User: An exposed methionine, on a helix lined with lysines and arginines, marks this site on the UPF0102 protein GX494_10525 from Eubacteriales.

Target: MERKRMGELGEKLAADYLKKNNCRILGKNYRAGRLGEIDLIVSDNSTISFIEVKTRTGKKYGTPAEAVTYTKQKTIRRAAMCFLKDNGLVDSPVRFDVIEIMLAKDGNVLSISHIKNAF

Starting binder: MSLEEMLKELQEDLSSDNIKEFREQAKKDGVPPEEVEEDLKILQDAYKAMLKVYEKKKKKKKKKQ

This is the structural model for those sequences.
Amino acid sequence: MERKRMGELGEKLAADYLKKNNCRILGKNYRAGRLGEIDLIVSDNSTISFIEVKTRTGKKYGTPAEAVTYTKQKTIRRAAMCFLKDNGLVDSPVRFDVIEIMLAKDGNVLSISHIKNAF
Amino acid sequence: MSLEEMLKELQEDLSSDNIKEFREQAKKDGVPPEEVEEDLKILQDAYKAMLKVYEKKKKKKKKKQ
């Protein structure tokens, strides 16, 4: 419950961040059957960016973002290919990003980091 | 990721060995067989659509040369 609520907050924060940075939201929580799921999909200057959102809490600074596992990368890529097919975007430039959101225990946002071409 | 790279990855995913492994893992996970085949069809349809676009681009590039 607490982890689920934190993940949902992180995704909302990431979406708001992307909108403020001139990205258009194309999809949220996209699923391609059981093949994979993608947290956010945006258009960023004609590039289609598939985004994994990672949300963390704590007062410790400098904690490295947990890498997206090889298995998770595969499922995200599979779901991305399905999204591109379903939306007629197969020939679009494509990127895979991570957005890292650090929250304080009191709920304040400590940082939002957009790591482009993360995988 | 280029269209060519995506096609290569999908082709590998759709190899007979990987399809067999996909079905075996899904059975182990308790996924009904009809849902497993729906997932495979989704992947196959993505491959076919991407291949069609790739081949069109290849033909247009050859005509310009």
């Amino acid at each position: 419950m607490e982890r689920k609520r934190m993940g949902e907050l992180g995704e909302k924060l990431a979406a708001d961040y992307l909108k403020k940075n001139n990205c258009r939201i194309l999809g949220k929580n996209y699923r391609a059957g059981r093949l994979g799921e993608i947290d956010l999909i945006v258009s960023d200057n004609s590039t289609i960016s598939f985004i994994e959102v990672k949300t963390r809490t704590g007062k410790k600074y400098g904690t490295p973002a947990e890498a997206v596992t090889y298995t998770k990368q595969k499922t995200i890529r599979r779901a991305a290919m399905c999204f591109l097919k379903d939306n007629g975007l197969v020939d679009s430039p494509v990127r895979f990003d991570v957005i890292e959101i650090m929250l304080a225990k009191d709920g304040n946002v400590l940082s939002i980091s957009h790591i482009k071409n993360a995988f | 990721m280029s269209l060519e790279e995506m096609l290569k990855e999908l082709q590998e995913d759709l190899s007979s060995d990987n399809i067999k492994e996909f079905r075996e893992q899904a059975k182990k996970d308790g996924v009904p067989p009809e849902e497993v085949e729906e997932d495979l069809k989704i992947l196959q349809d993505a491959y076919k659509a991407m291949l069609k676009v790739y081949e069109k681009k290849k033909k247009k590039k050859k005509k310009k040369q």

How does the binder sit?

Reply: Its first and third helices flank that methionine, the target's Met81, and the third also reaches the target's Arg34 and Leu35. All structures and binding changes here are computed, and none is confirmed by measurement.

User: Does Leu3Ala + Met6His + Ala46Gln + Ala49His in the binder favour binding or disfavour it?

Reply: It strongly disfavours predicted binding. Originally, Leu3 and Met6 in the binder's first helix cover the target's Val90, Met81 and Leu84, while Ala46 and Ala49 in the third meet Cys82 and Lys85. The mutant cannot be placed reliably, so no single swap can be blamed.

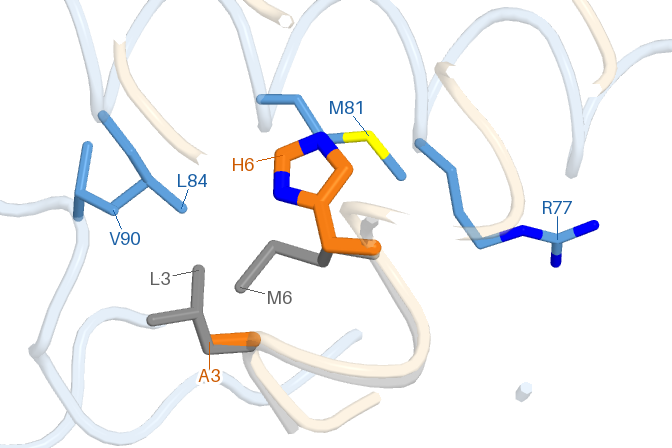
Met6His and Leu3Ala are overlaid on the earlier pose near Met81, Leu84 and Val90, with old side chains gray, new ones orange and target residues blue. Each close-up shows one of several predicted models, with close polar atoms joined by dashes; the description keeps to bonds found in a majority of the models.

User: Assess whether Leu10Gln + Phe22Tyr + Ala46Arg + Lys57Met damages binding.

Reply: It does; predicted binding suffers badly. The original residues contact the target's Met81, Leu35, Cys82 and Asp91, respectively. Again there is no trustworthy pose, though losing Lys57's salt bridge or crowding position 46 might contribute.

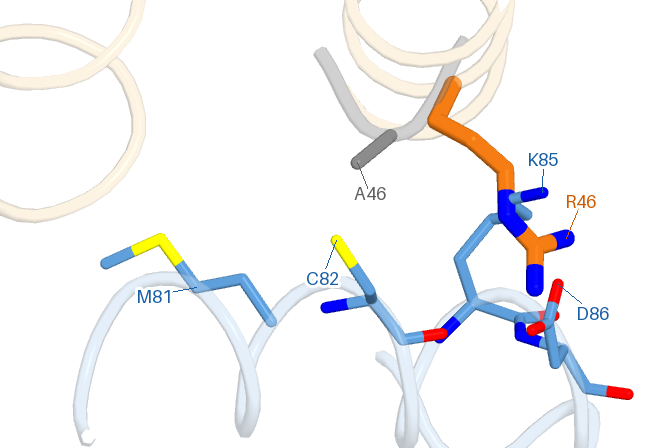
Ala46Arg is overlaid on the earlier pose near Met81, Cys82 and Lys85.

User: Does Met6Leu give the target a stronger partner than the running best?

Reply: No, a much weaker one in the predictions. Leucine keeps the target's Met81 but trades Leu84 for Val94, and the binder's Met1 and Leu3 lose contacts too. A shorter, branched side chain may fit this patch poorly.

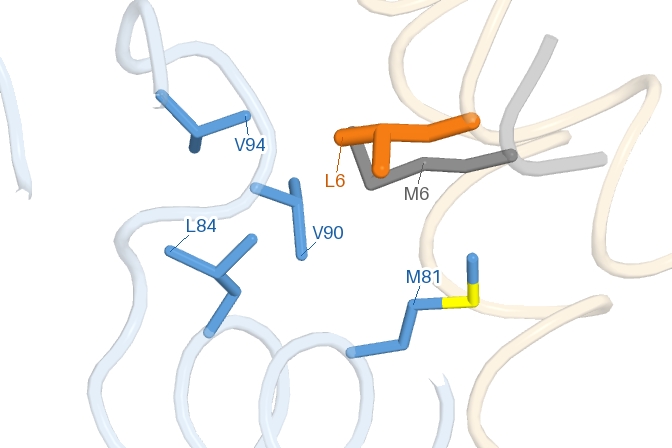
Met6Leu is shown with Met81, Leu84, Val90 and Val94.

User: Does Met50His improve binding?

Reply: Yes, predicted binding improves, and this mutant becomes the running best. In the third helix, histidine retains the target's Met81 and Val90 but releases Leu84, while the binder's Met6 gains Val94 and Leu3 shifts from Val90 to Asp91. A compact, partly polar ring may suit the edge of this hydrophobic patch, although the contacts don't establish why.

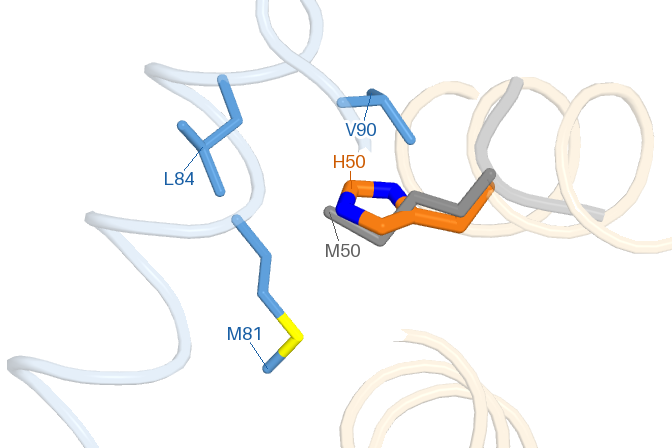
Met50His is shown with Met81, Leu84 and Val90.

User: Does Glu35Ile favour binding or disfavour it?

Reply: Neither, the predictions suggest. In the running best, this third-helix residue only grazes the target's Arg34, as does isoleucine. The binder's Asp39 gains a salt bridge to Arg34, perhaps making Glu35's charge dispensable. Glu35 stays.

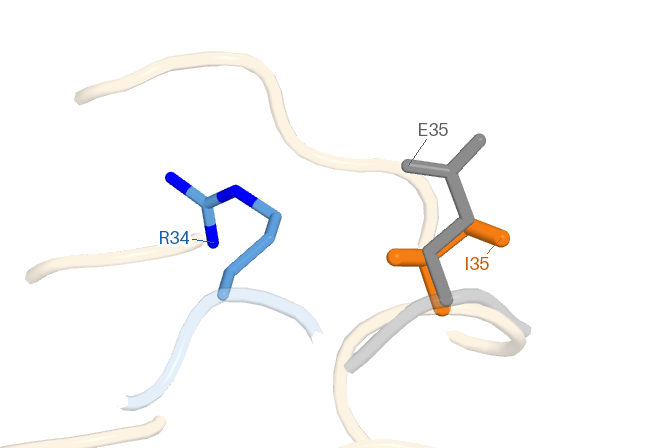
Glu35Ile is shown with Arg34.

User: Assess whether Ala49Val damages binding.

Reply: It doesn't; modelled binding is stable. Both side chains rest against the target's Lys85, so there appears to be room for valine but no reward. Ala49 stays.

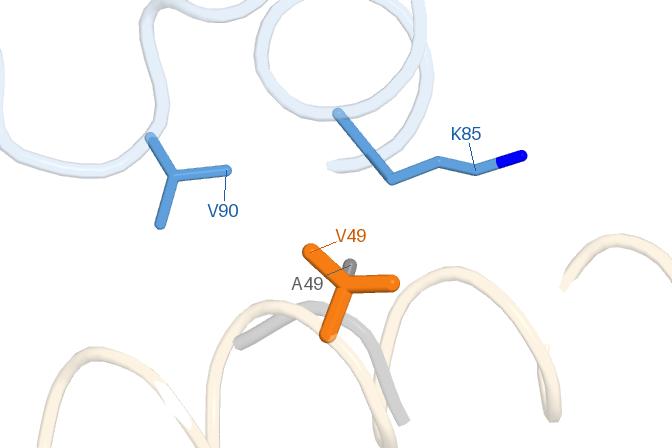
Ala49Val is shown with Lys85 and Val90.

User: Does Asp39Glu give the target a stronger partner?

Reply: No, a weaker one is predicted. Asp39, in the third helix, hydrogen-bonds to the backbone of the target's Arg34 and nestles against Arg34 and Leu35. Glutamate keeps that bond and adds a salt bridge, but loses Leu35. The shorter side chain's close fit may matter more than the extra charge pairing.

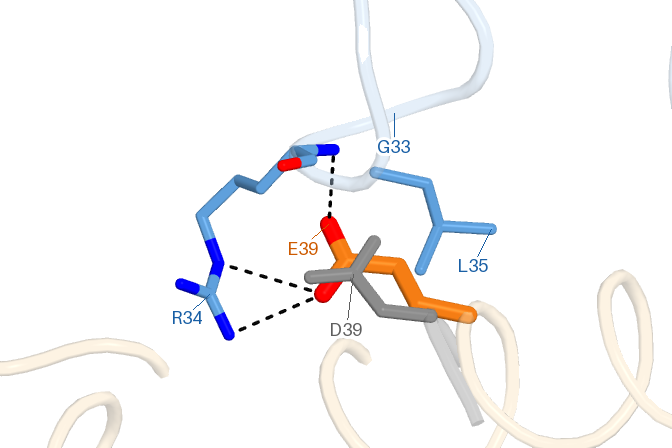
Asp39Glu is shown with Gly33, Arg34 and Leu35.

User: Does Glu9Tyr improve binding?

Reply: No, it makes predicted binding worse. Glu9, in the first helix, forms a salt bridge with the target's Arg77. Tyrosine lies against Arg77 and Met81, but its ring apparently cannot make up for the missing charge.

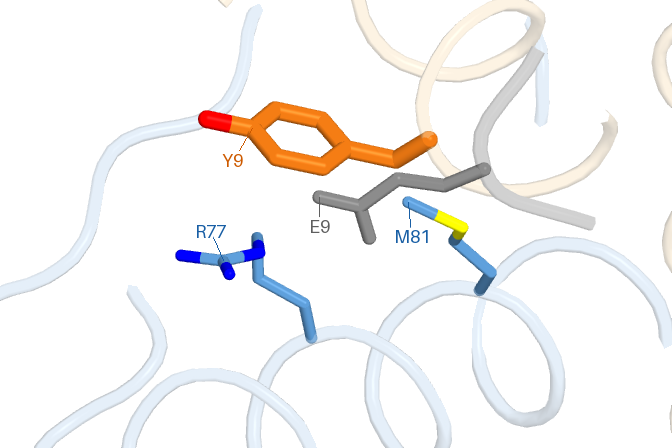
Glu9Tyr is shown with Arg77 and Met81.

User: Does His50Glu favour binding or disfavour it?

Reply: It sharply disfavours computed binding. Glutamate still touches the target's Met81 and Val90, but the binder's Met6 loses Leu84 and Val94. A negative charge against nonpolar residues, near the target's Asp91, is a plausible cost.

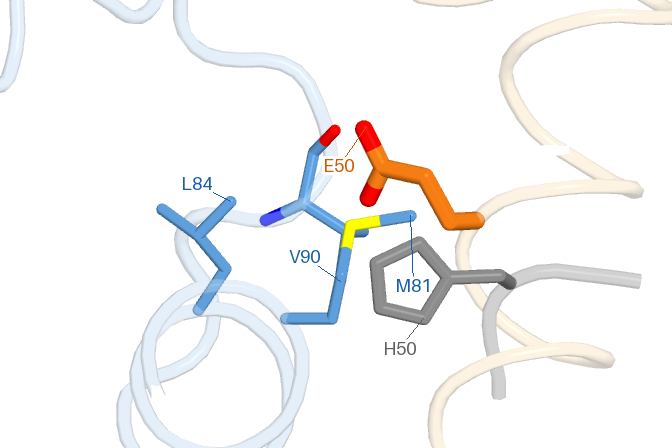
His50Glu is shown with Met81, Leu84 and Val90.

User: Assess whether Ile42Arg damages binding.

Reply: It doesn't; predicted binding holds steady. Arginine preserves this third-helix position's contacts with the target's Leu35 and Cys82 and adds a hydrogen bond to the backbone of Ala32. Its long carbon chain may stand in for isoleucine, but with no net gain the running best is unchanged.

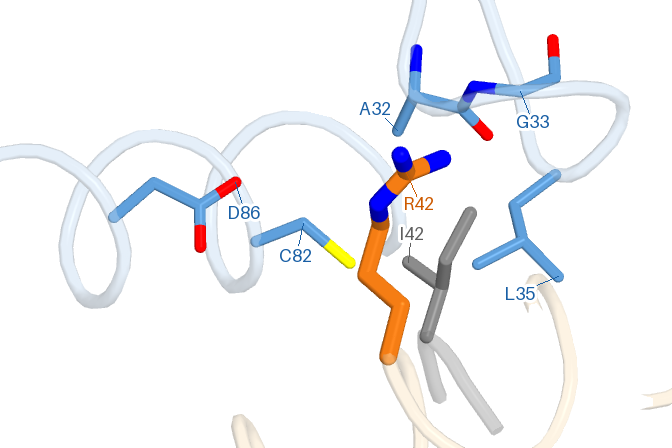
Ile42Arg is shown with Ala32, Leu35 and Cys82.

User: Does Met6Lys + Glu9Asp + Lys48Asp + His50Ile make a stronger partner?

Reply: No, a weaker one, as modelled. Lys6 keeps methionine's contacts and hydrogen-bonds to the backbone of the target's Val90 and Ser92. Asp9 pairs with Lys74 instead of Arg77, Ile50 touches the same residues as histidine, and position 48 makes no lasting contact either way. Losing the Arg77 bridge or the histidine could be responsible, but their effects cannot be separated.

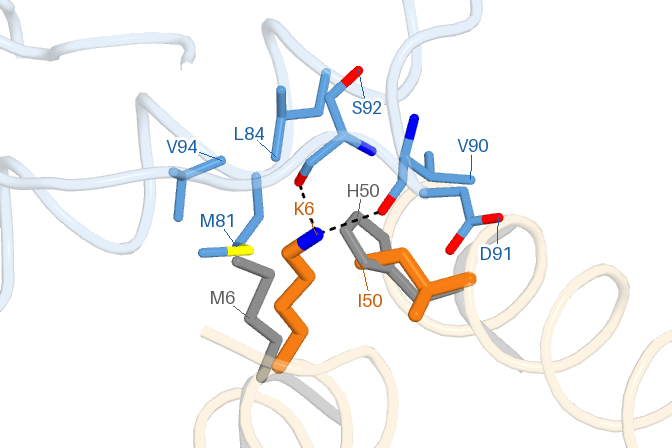
Met6Lys and His50Ile are shown with Met81, Leu84, Val90 and Ser92.

User: Does Met1Tyr + Phe22Trp + Leu43Ile + Lys57Tyr improve binding?

Reply: No, predicted binding is far worse. At the binder's tip, Tyr1 adds hydrogen bonds to the target's Arg77 and Val94 and touches Phe96. Trp22, in the second helix, extends from Leu35 to Arg78, and Ile43 keeps Leu35. Tyr57 replaces the salt bridge to Asp91 with a hydrogen bond. That lost charge or the added bulk might be costly, but neither is isolated.

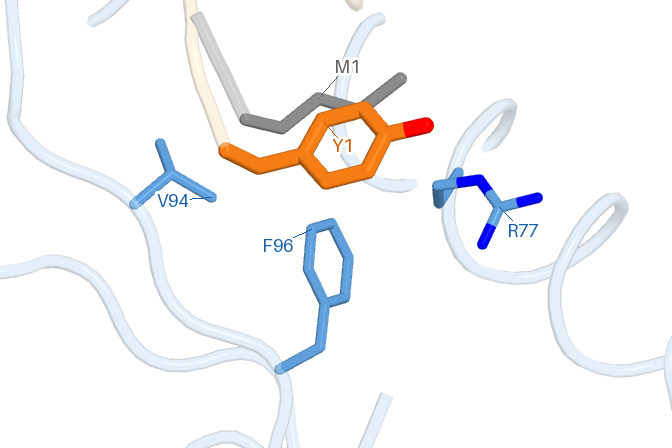
Met1Tyr is shown with Arg77, Val94 and Phe96.

User: Does Asp13Pro favour binding or disfavour it?

Reply: It heavily disfavours predicted binding. Aspartate's salt bridge to the target's Arg78 gives way to simple contact. Proline also lacks the backbone hydrogen that a helix needs, so it may distort the binder's first helix.

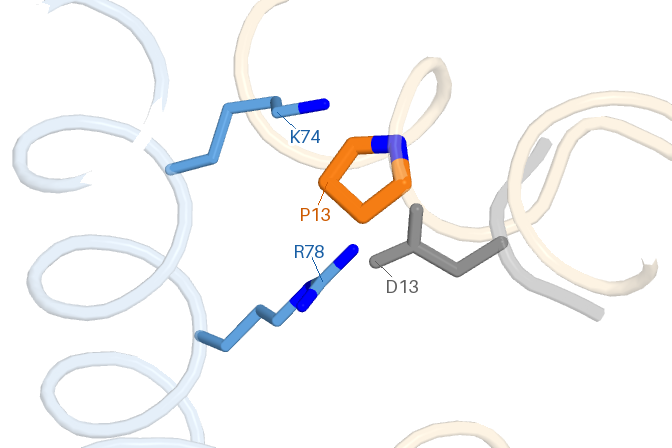
Asp13Pro is shown with Lys74 and Arg78.

User: Assess whether Asp39Tyr damages binding.

Reply: It does; modelled binding suffers. Tyrosine still touches the target's Arg34 and Leu35, but exchanges the hydrogen bond to Arg34's backbone for one to Arg78, and the binder's Phe22 loses Leu35. As with glutamate, a larger residue seems to upset the fit here.

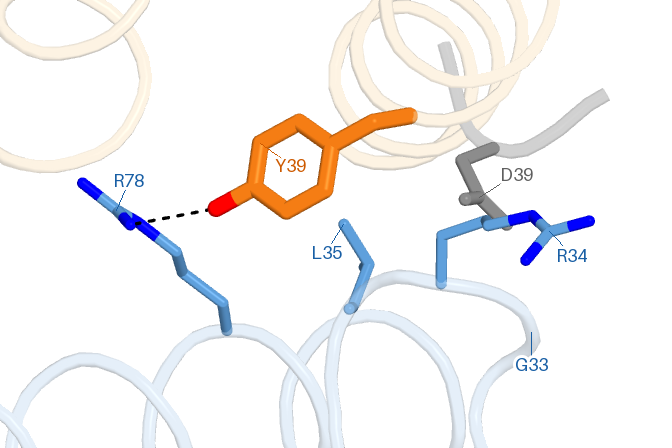
Asp39Tyr is shown with Arg34, Leu35 and Arg78.

User: Does Met6Arg + Phe22Tyr + Ala26Gly + Ile42Arg make a stronger partner?

Reply: Yes, a stronger one is predicted, and all four swaps enter the running best. Arg6 keeps the target's Met81 and Leu84, drops Val94 and hydrogen-bonds to the backbone of Val90. Tyr22 retains Leu35, position 26 still has no steady contact, and Arg42 trades Cys82 for Ala32. The binder's Glu9 also gains a salt bridge to Lys74. Ile42Arg alone is neutral, and Arg6 is a plausible contributor, but the credit belongs to the combination.

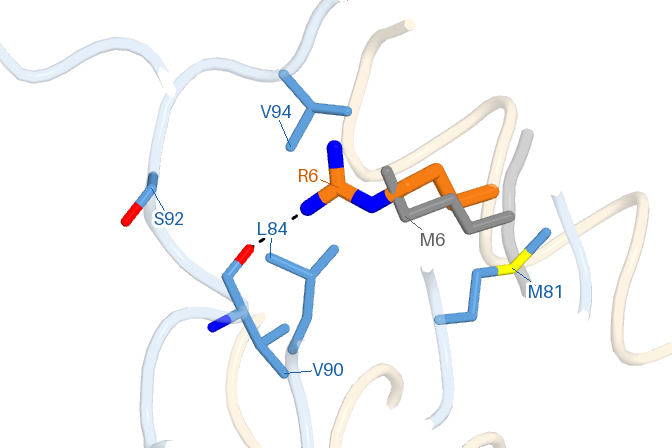
Met6Arg is shown with Met81, Leu84, Val90 and Val94.

User: Does Ala46Phe improve binding?

Reply: No, it makes computed binding worse. Alanine touches only the target's Cys82, whereas phenylalanine also reaches Leu35 and Lys85. However, the binder's Asp39 loses its hydrogen bond to Arg34's backbone and Arg42 loses Ala32, suggesting that the ring displaces its neighbours.

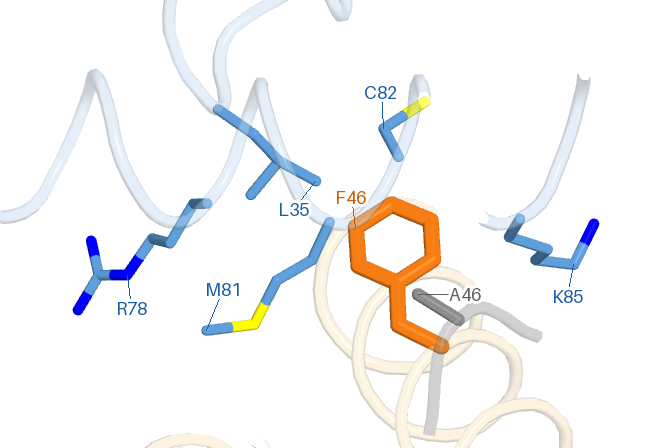
Ala46Phe is shown with Leu35, Cys82 and Lys85.

User: Which design is best overall?

Reply: The one carrying Met6Arg + Phe22Tyr + Ala26Gly + Ile42Arg + Met50His. It has a confidently modelled interface and far better predicted binding than the start.

Final binder: MSLEERLKELQEDLSSDNIKEYREQGKKDGVPPEEVEEDLKRLQDAYKAHLKVYEKKKKKKKKKQ

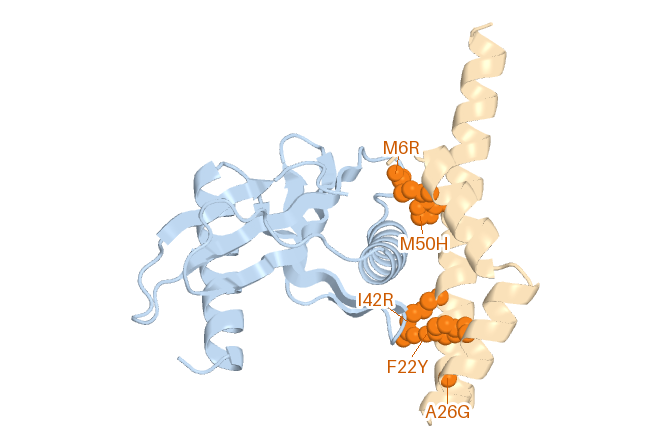
The final complex shows the target in pale blue, the binder in pale orange and the side chains that differ from the start as orange spheres.

User: What does this target want from a binder?

Reply: The predictions favour covering the target's Met81, Leu84 and Val90 with side chains that combine nonpolar surface and polar groups: histidine at binder position 50 and, in the combination tried, arginine at 6, with Leu10 alongside.

They favour acidic residues at binder positions 9 and 13, facing the target's Lys74, Arg77 and Arg78. Lys57 pairs with the target's Asp91, though it is never changed alone.

Around the target's Arg34, Leu35 and Cys82, they favour a short aspartate at binder position 39 and a small alanine at 46, with Tyr22 and Leu43 covering Leu35. Positions 35, 42 and 49 tolerate the swaps tried.

They argue against leucine at 6, tyrosine at 9, proline at 13, glutamate at 50 and larger residues at 39 or 46, even where a swap adds contacts.